Biochemist: Which surface does this nanobody cover on its target, the DUF6854 domain-containing protein from Reyranella? Both chains are numbered sequentially, without an antibody numbering scheme.

Target: MTVTVVTRWTTPDAAASTAIAKRSKALWMKNGALDVRLNQIFTGPDTGNWLFIVVFADMAAYAKSFSTVSGSPDLQALLAENAKVGAVMHERMLLVGADI

Starting nanobody: DVQLVESGGGSVQAGGSLRLSCAASGKILRILIAGWFRQAPGKEREGVAAGFSIGNYTYYADSVKGRFTVSLDNAENTVYLQMNSLKPEDTALYYCAAEITVRDSSGRRVTYFYWGQGTQVTVSS

This is the structural model for those sequences.
């Protein structure tokens, strides 16, 4: 069953944050992610917010990425850059895929 | 506010054992995944072990496989690292980290990443 991490962000500078997200995608993909997406919420209560989405094959792949990416200096630097832009993470969810 | 507090560090002879503890304090709903990182002098911080609160999914760095065991006590909101067969190269400042679900100011359930402050482990030959 796939495991998906979704983070919801606001940013005052979409171009700068999108560039940082692209570099973040490269880091996750090197470390076992199956897919990384960036979506802007088009309707609903959080319209205009951004979702950064990372997909892993299973819980084991996610546990490895916790140790190799989430706590890594490279990711911490990207998070610090995004904070300097003024971006704020409002929500982080772990989704477990259902078999359909 | 949520804090992670490590304990159990210290000095031990090579071949010995230590057990690190990391307790989450504050108003939390649950720990989702927790793990341990270490940083030796002059080196970058590296991930050592991680475990989920649900199921038996774990990760270990190759350098510690078979010697270290991570475990999570959901009732006590505490993550442990049992370190056996310690080597001088295991000497480092050990940090716990966790993804912890809390309620935000709007009452929604959100999961954030938290760091502890670190506990020193010194292994002498």
């Amino acid at each position: 069953m796939t495991v998906t991490v979704v983070t919801r962000w606001t940013t005052p500078d979409a171009a700068a944050s999108t560039a940082i997200a692209k570099r973040s995608k490269a880091l996750w993909m090197k470390n076992g992610a199956l897919d990384v997406r960036l979506n802007q919420i088009f309707t609903g209560p959080d319209t205009g917010n951004w979702l950064f989405i990372v997909v892993f094959a299973d819980m084991a792949a996610y546990a490895k990425s916790f140790s190799t990416v989430s706590g890594s200096p490279d990711l911490q630097a990207l998070l610090a850059e995004n904070a300097k832009v003024g971006a704020v993470m409002h929500e982080r969810m772990l989704l477990v895929g259902a078999d359909i | 506010d949520v804090q992670l507090v490590e304990s159990g560090g210290g000095s031990v002879q090579a071949g010995g054992s230590l057990r690190l503890s990391c307790a989450a304090s504050g108003k939390i709903l649950r720990i989702l995944i927790a793990g341990w990182f270490r940083q030796a002098p002059g080196k970058e911080r590296e991930g050592v072990a991680a475990g989920f609160s649900i199921g038996n999914y774990t990760y270990y760095a190759d350098s510690v496989k078979g010697r270290f065991t991570v475990s999570l006590d959901n009732a006590e909101n505490t993550v442990y690292l049992q370190m056996n067969s310690l080597k001088p190269e295991d000497t480092a400042l050990y940090y716990c980290a966790a993804e912890i679900t809390v309620r935000d100011s709007s009452g929604r359930r959100v999961t954030y990443f938290y760091w502890g402050q670190g506990t020193q482990v010194t292994v002498s030959s």

Structural biologist: It covers a helical face running from M59 to P73 of the target, plus the neighbouring strand around R92. Binder residues I33, F37, A50, E99 and F113 gather around target F66, while CDR2 lies along the helix and CDR3 reaches the strand. All structures and binding outcomes here are predictions, with no measurements behind them.

Biochemist: What does T111N in the binder's CDR3 do?

Structural biologist: It makes a poorer predicted binder than the starting design. T111 forms a backbone-to-backbone hydrogen bond with target R92. Asparagine also bonds to that backbone and rests against R92, but contacts elsewhere with target L94, A63 and F66 are lost, which may account for the decline.

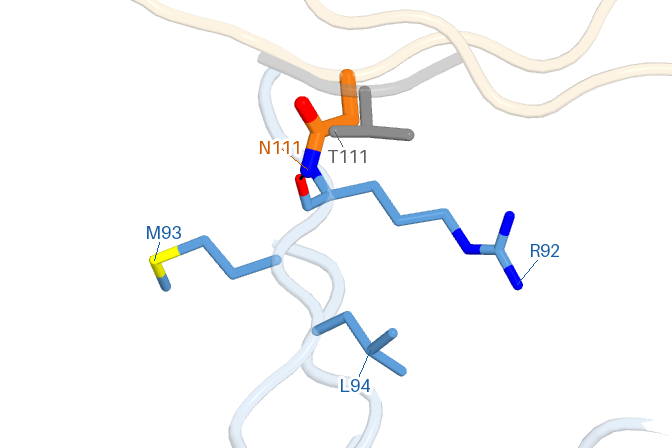
T111N beside target R92, M93 and L94, with the old side chain gray, the new one orange and target residues blue. Each close-up shows one of several predicted models, with close polar atoms joined by dashes; only those that persist from model to model count as bonds in the text.

Biochemist: What about A97K with Y112M, both in CDR3?

Structural biologist: That mutant is a poorer predicted binder. Where A97 only grazes target F66, lysine lies against it and hydrogen-bonds to target S70. However, methionine gives up the bond from Y112 to the target's H90 backbone, and binder E99 loses contact with F66. Either replacement could be responsible.

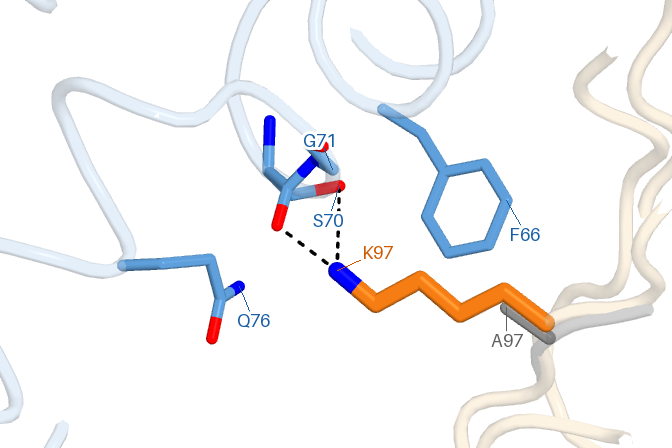
A97K with target F66, S70, G71 and Q76.

Biochemist: And shortening the CDR3 acid with E99D?

Structural biologist: The result is a poorer predicted binder. Aspartate keeps the hydrogen bond to target Y62 and the salt bridge to target R92, but lacks glutamate's packing against F66 and R92. The extra methylene therefore seems to contribute something that charge alone cannot.

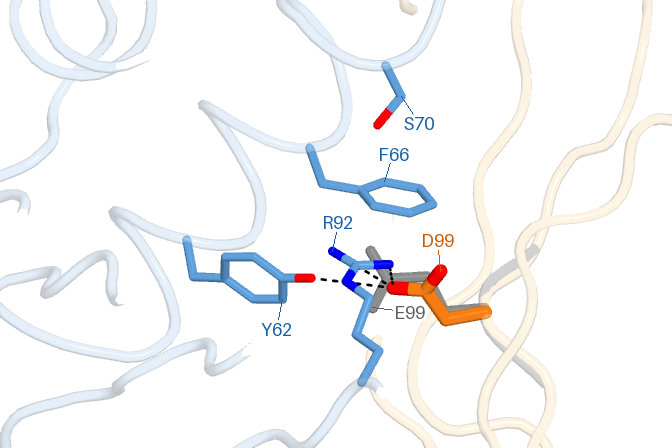
E99D among target Y62, F66, S70 and R92.

Biochemist: How do F52Y and Y59F fare together in CDR2?

Structural biologist: They give a far poorer predicted binder. Originally, binder F52 sits against target M59, Y62 and A63, and binder Y59 against target A63, K64 and S67. One ring gains a hydroxyl and the other loses one, but the mutant cannot be placed reliably, so its contacts offer no explanation.

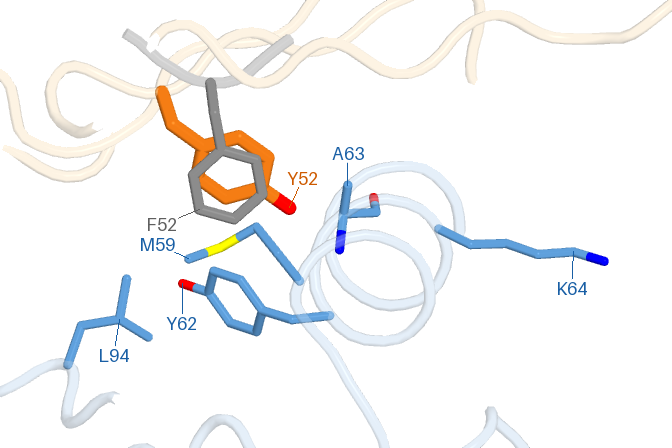
F52Y near target M59, Y62, A63 and L94.

Biochemist: Suppose F52Y comes with A97M instead?

Structural biologist: This too is a far poorer predicted binder, with no dependable binding geometry. A hydroxyl may suit the largely nonpolar patch around target M59 badly, or methionine may crowd target F66, which alanine hardly reaches. The pairing leaves both possibilities open.

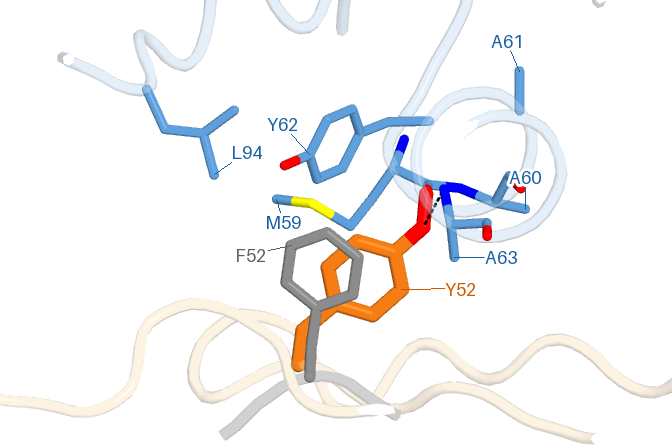
F52Y alongside target M59 through A63 and L94.

Biochemist: What happens with A50M alone?

Structural biologist: The nanobody becomes a poorer predicted binder. The methyl group of A50, in CDR2, meets target F66 directly. How the mutant would sit is uncertain, but I infer that there is little room for a longer side chain.

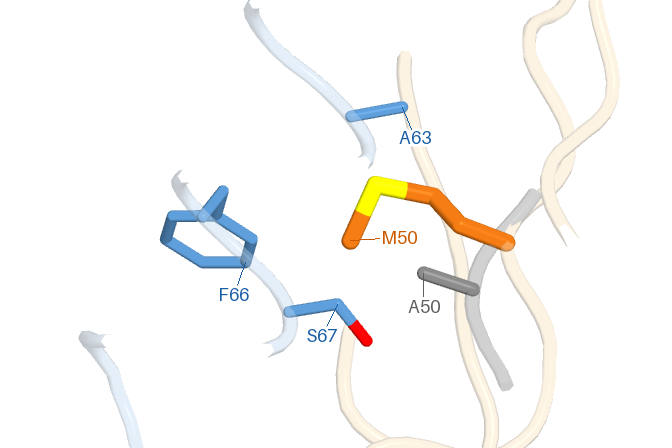
A50M facing target A63, F66 and S67.

Biochemist: How about L32Y in CDR1 with Y59Q?

Structural biologist: That pair yields a much poorer predicted binder. It replaces the leucine touching target L94 and the ring lying along target A63, K64 and S67. No trustworthy arrangement emerges, though glutamine would plausibly cover the helix less well than tyrosine.

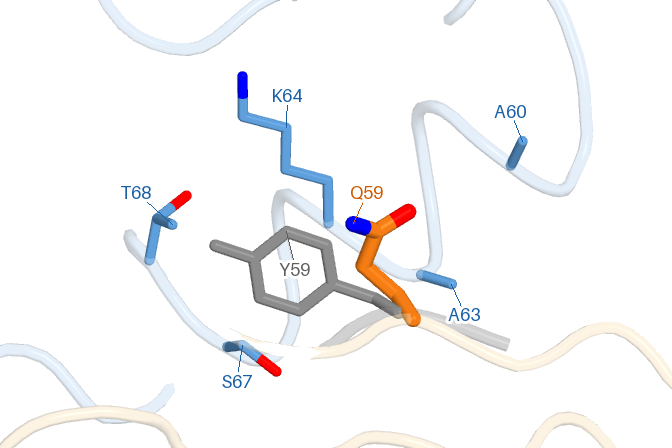
Y59Q laid onto the earlier design's pose, near target A63, K64, S67 and T68.

Biochemist: And Y59Q with F113L?

Structural biologist: Again we have a far poorer predicted binder. Both replacements remove aromatic rings, one from the helix around target A63 and the other from target F66 and S70. The modelled complex is too uncertain to say what the new side chains do.

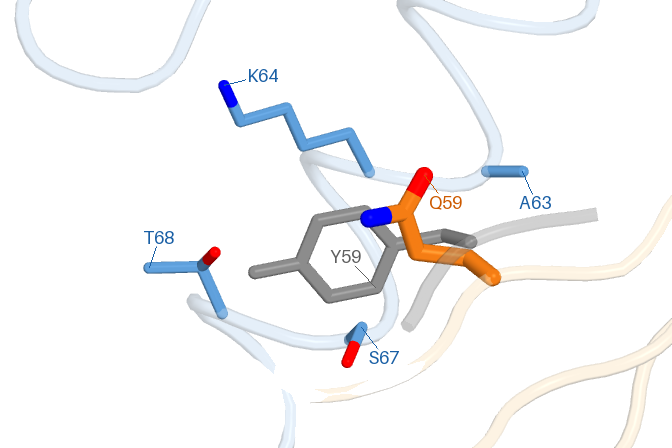
Y59Q with target A63, K64, S67 and T68.

Biochemist: What comes of A50K plus R108Y?

Structural biologist: A much poorer predicted binder, with no reliable placement. Lysine puts length and charge where alanine meets target F66, consistent with the crowding suspected for A50M. Replacing R108 in CDR3 removes a positive charge near target R8, but also a salt bridge to target E91, so the cause is unresolved.

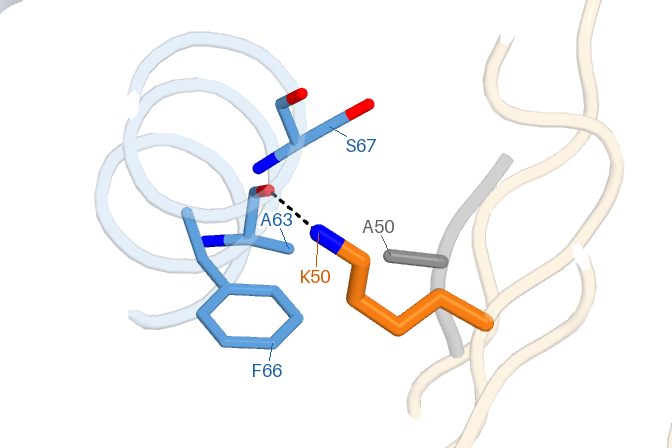
A50K next to target A63, F66 and S67.

Biochemist: What about R30S and L32Y, both in CDR1?

Structural biologist: This mutant is a better predicted binder and displaces the starting sequence as the best design so far. Position 30 makes no lasting target contact as either residue. Tyrosine loses the contact L32 has with target L94, and binder V110 eases away from target E91. The contacts do not explain the gain.

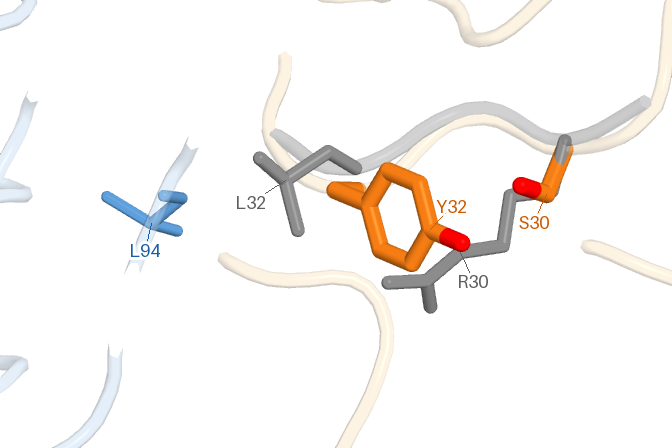
L32Y and R30S with target L94.

Biochemist: With those carried forward, what do V110I and Y112E do?

Structural biologist: They make a poorer predicted binder. In this background, V110 and Y112 only brush target E91 and H90, respectively, and neither new residue holds a contact. Binder E44 also parts from target P73, and binder F52 from target L94, so the cost may lie beyond CDR3.

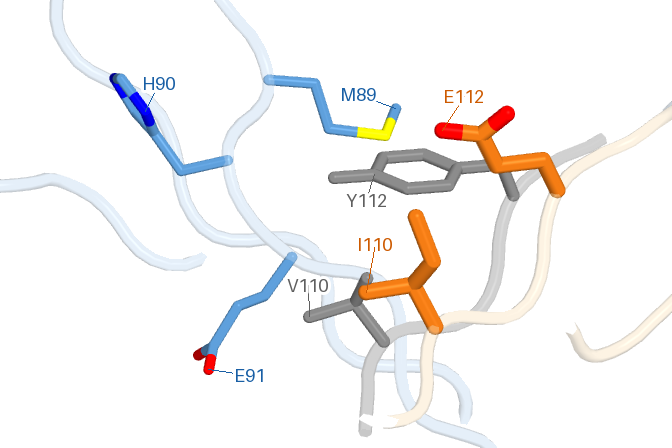
Y112E and V110I by target M89, H90 and E91.

Biochemist: How does T111N behave in this background?

Structural biologist: Here it gives a far poorer predicted binder. Threonine now scarcely meets target R92, and asparagine makes fuller contact, while binder F52 loses target L94. In both backgrounds, then, closer packing at R92 comes with losses elsewhere, though these hardly explain so large a drop.

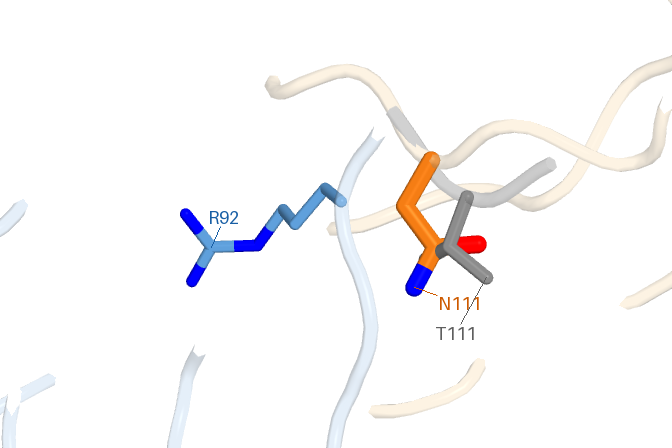
T111N beside target R92.

Biochemist: And A34Y in CDR1 with A97W?

Structural biologist: The mutant is a far poorer predicted binder. Both alanines lie just at the edge of target F66. Two large rings might overfill that space, but without a credible model of the complex this remains an inference.

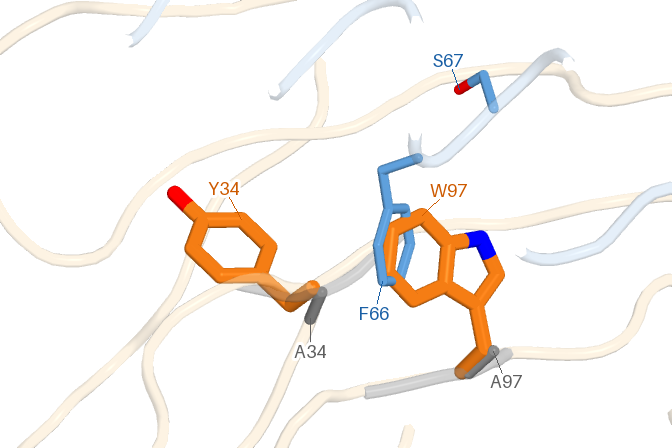
A97W and A34Y laid onto the earlier design's pose, with target F66 and S67.

Biochemist: What if side chains shrink, with Y59A and A97G?

Structural biologist: That produces a much poorer predicted binder. Binder Y59 spans target A63, K64, S67 and T68, whereas alanine reaches only A63 and K64. Glycine at 97 stays marginal to target F66. New contacts appear, including a backbone hydrogen bond from binder G47 to target S67, but apparently do not offset the lost ring or glycine's flexibility.

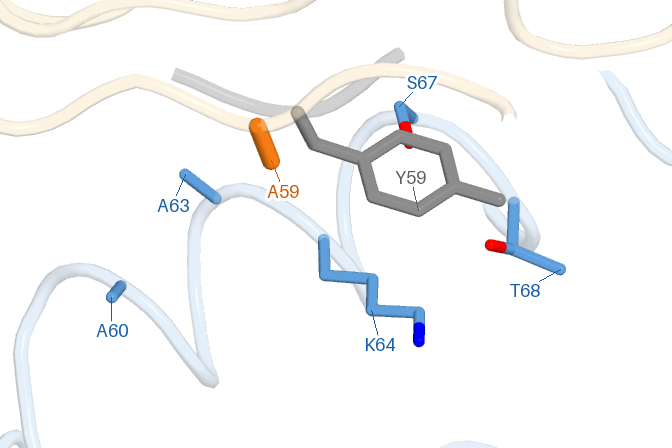
Y59A along target A63, K64, S67 and T68.

Biochemist: How does F52V with Y112L turn out?

Structural biologist: It is a better predicted binder, and both replacements join the best design so far. Valine keeps phenylalanine's contacts with target M59, Y62 and A63, giving up L94. Leucine has no persistent contact where tyrosine skims target H90. Binder Y57 now meets target A60 and binder A97 meets target F66, suggesting a closer fit to the helix, though neither replacement can take sole credit.

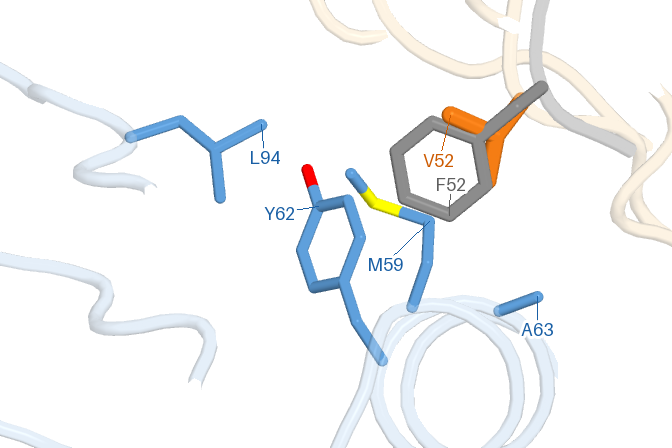
F52V with target M59, Y62, A63 and L94.

Biochemist: What about A34V and Y59R?

Structural biologist: Together they make a far poorer predicted binder, whose position on the target is unclear. Valine adds bulk where alanine just reaches target F66, and arginine puts a flexible, charged chain in place of the ring beside target K64. Crowding or charge repulsion could each contribute.

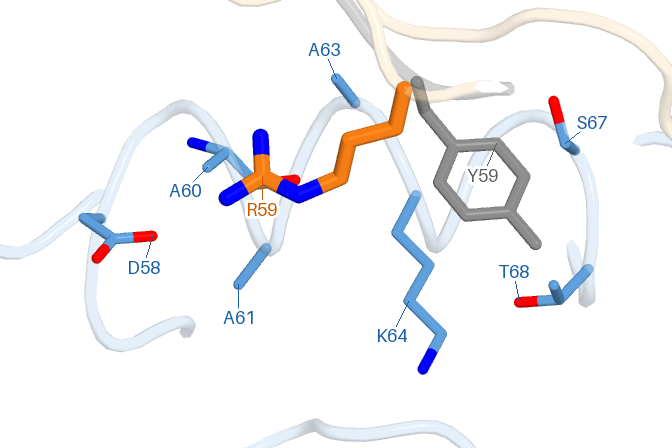
Y59R laid onto the earlier design's pose, beside target A63, K64, S67 and T68.

Biochemist: And I33T in CDR1 with R108S?

Structural biologist: A poorer predicted binder results. Threonine retains isoleucine's contacts with target Y62 and F66 and adds a hydrogen bond to Y62. Serine avoids the like charge of target R8 but forfeits arginine's salt bridge, here with target D46. Binder Y57 also leaves target A60. The added hydrogen bond seems insufficient to cover the losses.

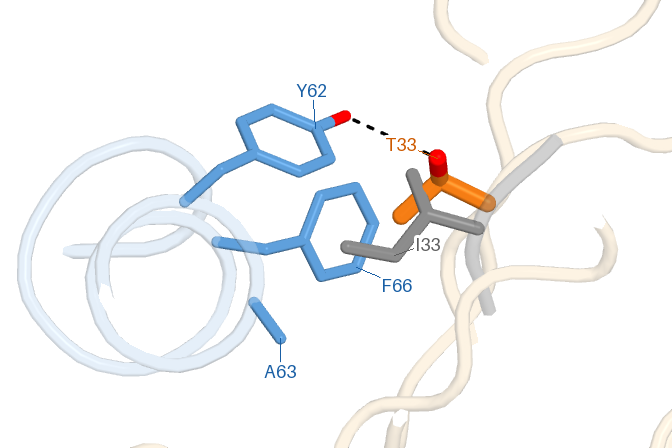
I33T near target Y62, A63 and F66.

Biochemist: What does F113P do in CDR3?

Structural biologist: It gives a better predicted binder, which becomes the best design so far. Phenylalanine lies against target F66 and S70, whereas proline contacts M89 on the target's strand. Binder L112 also gains M89, and binder I54 gains target M59. Proline restricts the backbone, so it may hold the loop in a shape suited to that nonpolar strand residue.

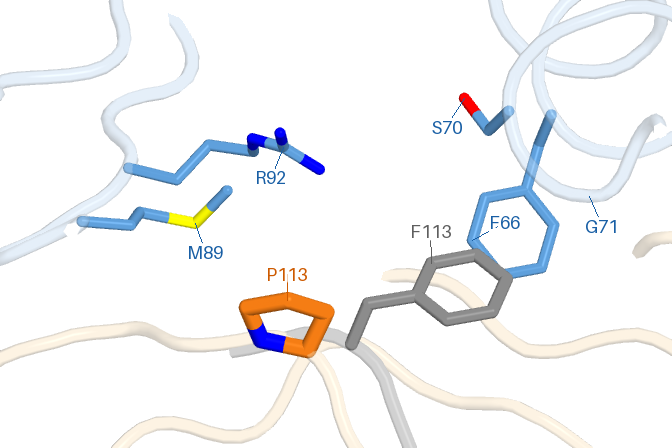
F113P with target F66, S70, M89 and R92.

Biochemist: How about I54M in CDR2 with L112Y?

Structural biologist: That combination is a poorer predicted binder. Methionine keeps the contact with target M59 and adds V96, while tyrosine leaves target M89 to rest against H90 and bond to its backbone. Binder E99 and T111 gain packing on target R92, but binder P113 loses M89 and binder A97 loses target F66. Those nonpolar contacts may be worth more than the new ones.

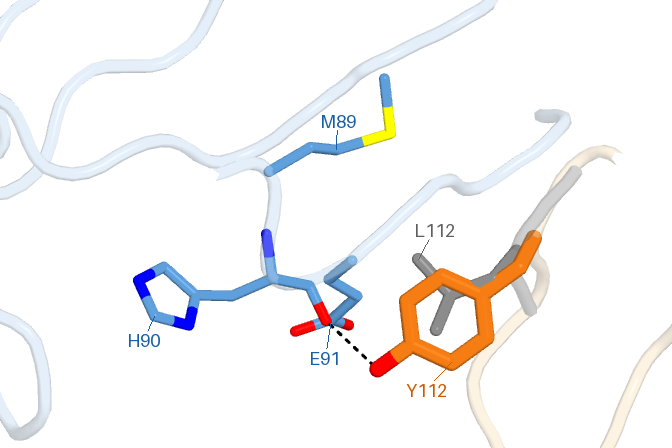
L112Y beside target M89, H90 and E91.

Biochemist: Where does that leave the design?

Structural biologist: The best overall carries R30S, L32Y, F52V, Y112L and F113P. It is a far better predicted binder than the starting nanobody, and its interface is modelled with confidence.

Its sequence is: DVQLVESGGGSVQAGGSLRLSCAASGKILSIYIAGWFRQAPGKEREGVAAGVSIGNYTYYADSVKGRFTVSLDNAENTVYLQMNSLKPEDTALYYCAAEITVRDSSGRRVTLPYWGQGTQVTVSS

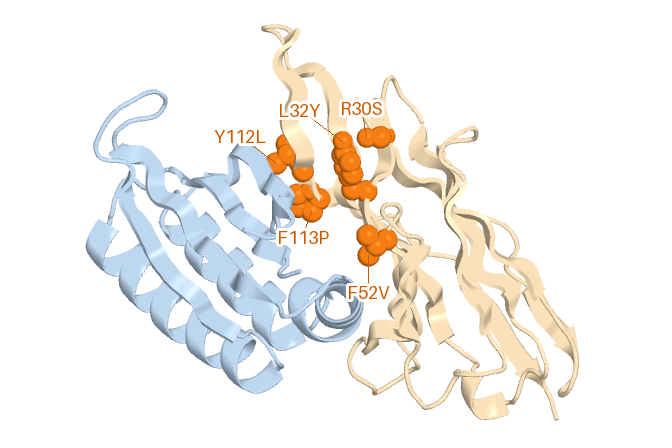
The whole final complex, with the target pale blue, the binder pale orange and side chains that differ from the start as orange spheres.

Biochemist: So what does this target want from a binder?

Structural biologist: The predictions favor a nonpolar surround for target F66, built from binder I33 and F37 with small alanines at 50 and 97. Along the helix, they favor binder V52, I54 and Y57 around target M59, and tyrosine at binder position 59 across target A63, K64, S67 and T68. Every mutant lacking that tyrosine is a far poorer predicted binder, although each carries a second replacement.

Toward the strand, they favor glutamate at binder 99, linking target Y62, F66 and R92, and threonine at 111, pairing with the R92 backbone. Proline at binder 113 has support from a single replacement, and together with L112 it covers target M89.

They argue against enlarging binder A50, shortening E99 or putting asparagine at 111. Bulk at binder 34 or 97 and tyrosine at 52 also look unfavorable, though only from paired replacements. An extra hydrogen bond is no guarantee of better predicted binding here, particularly when existing packing is lost along with it.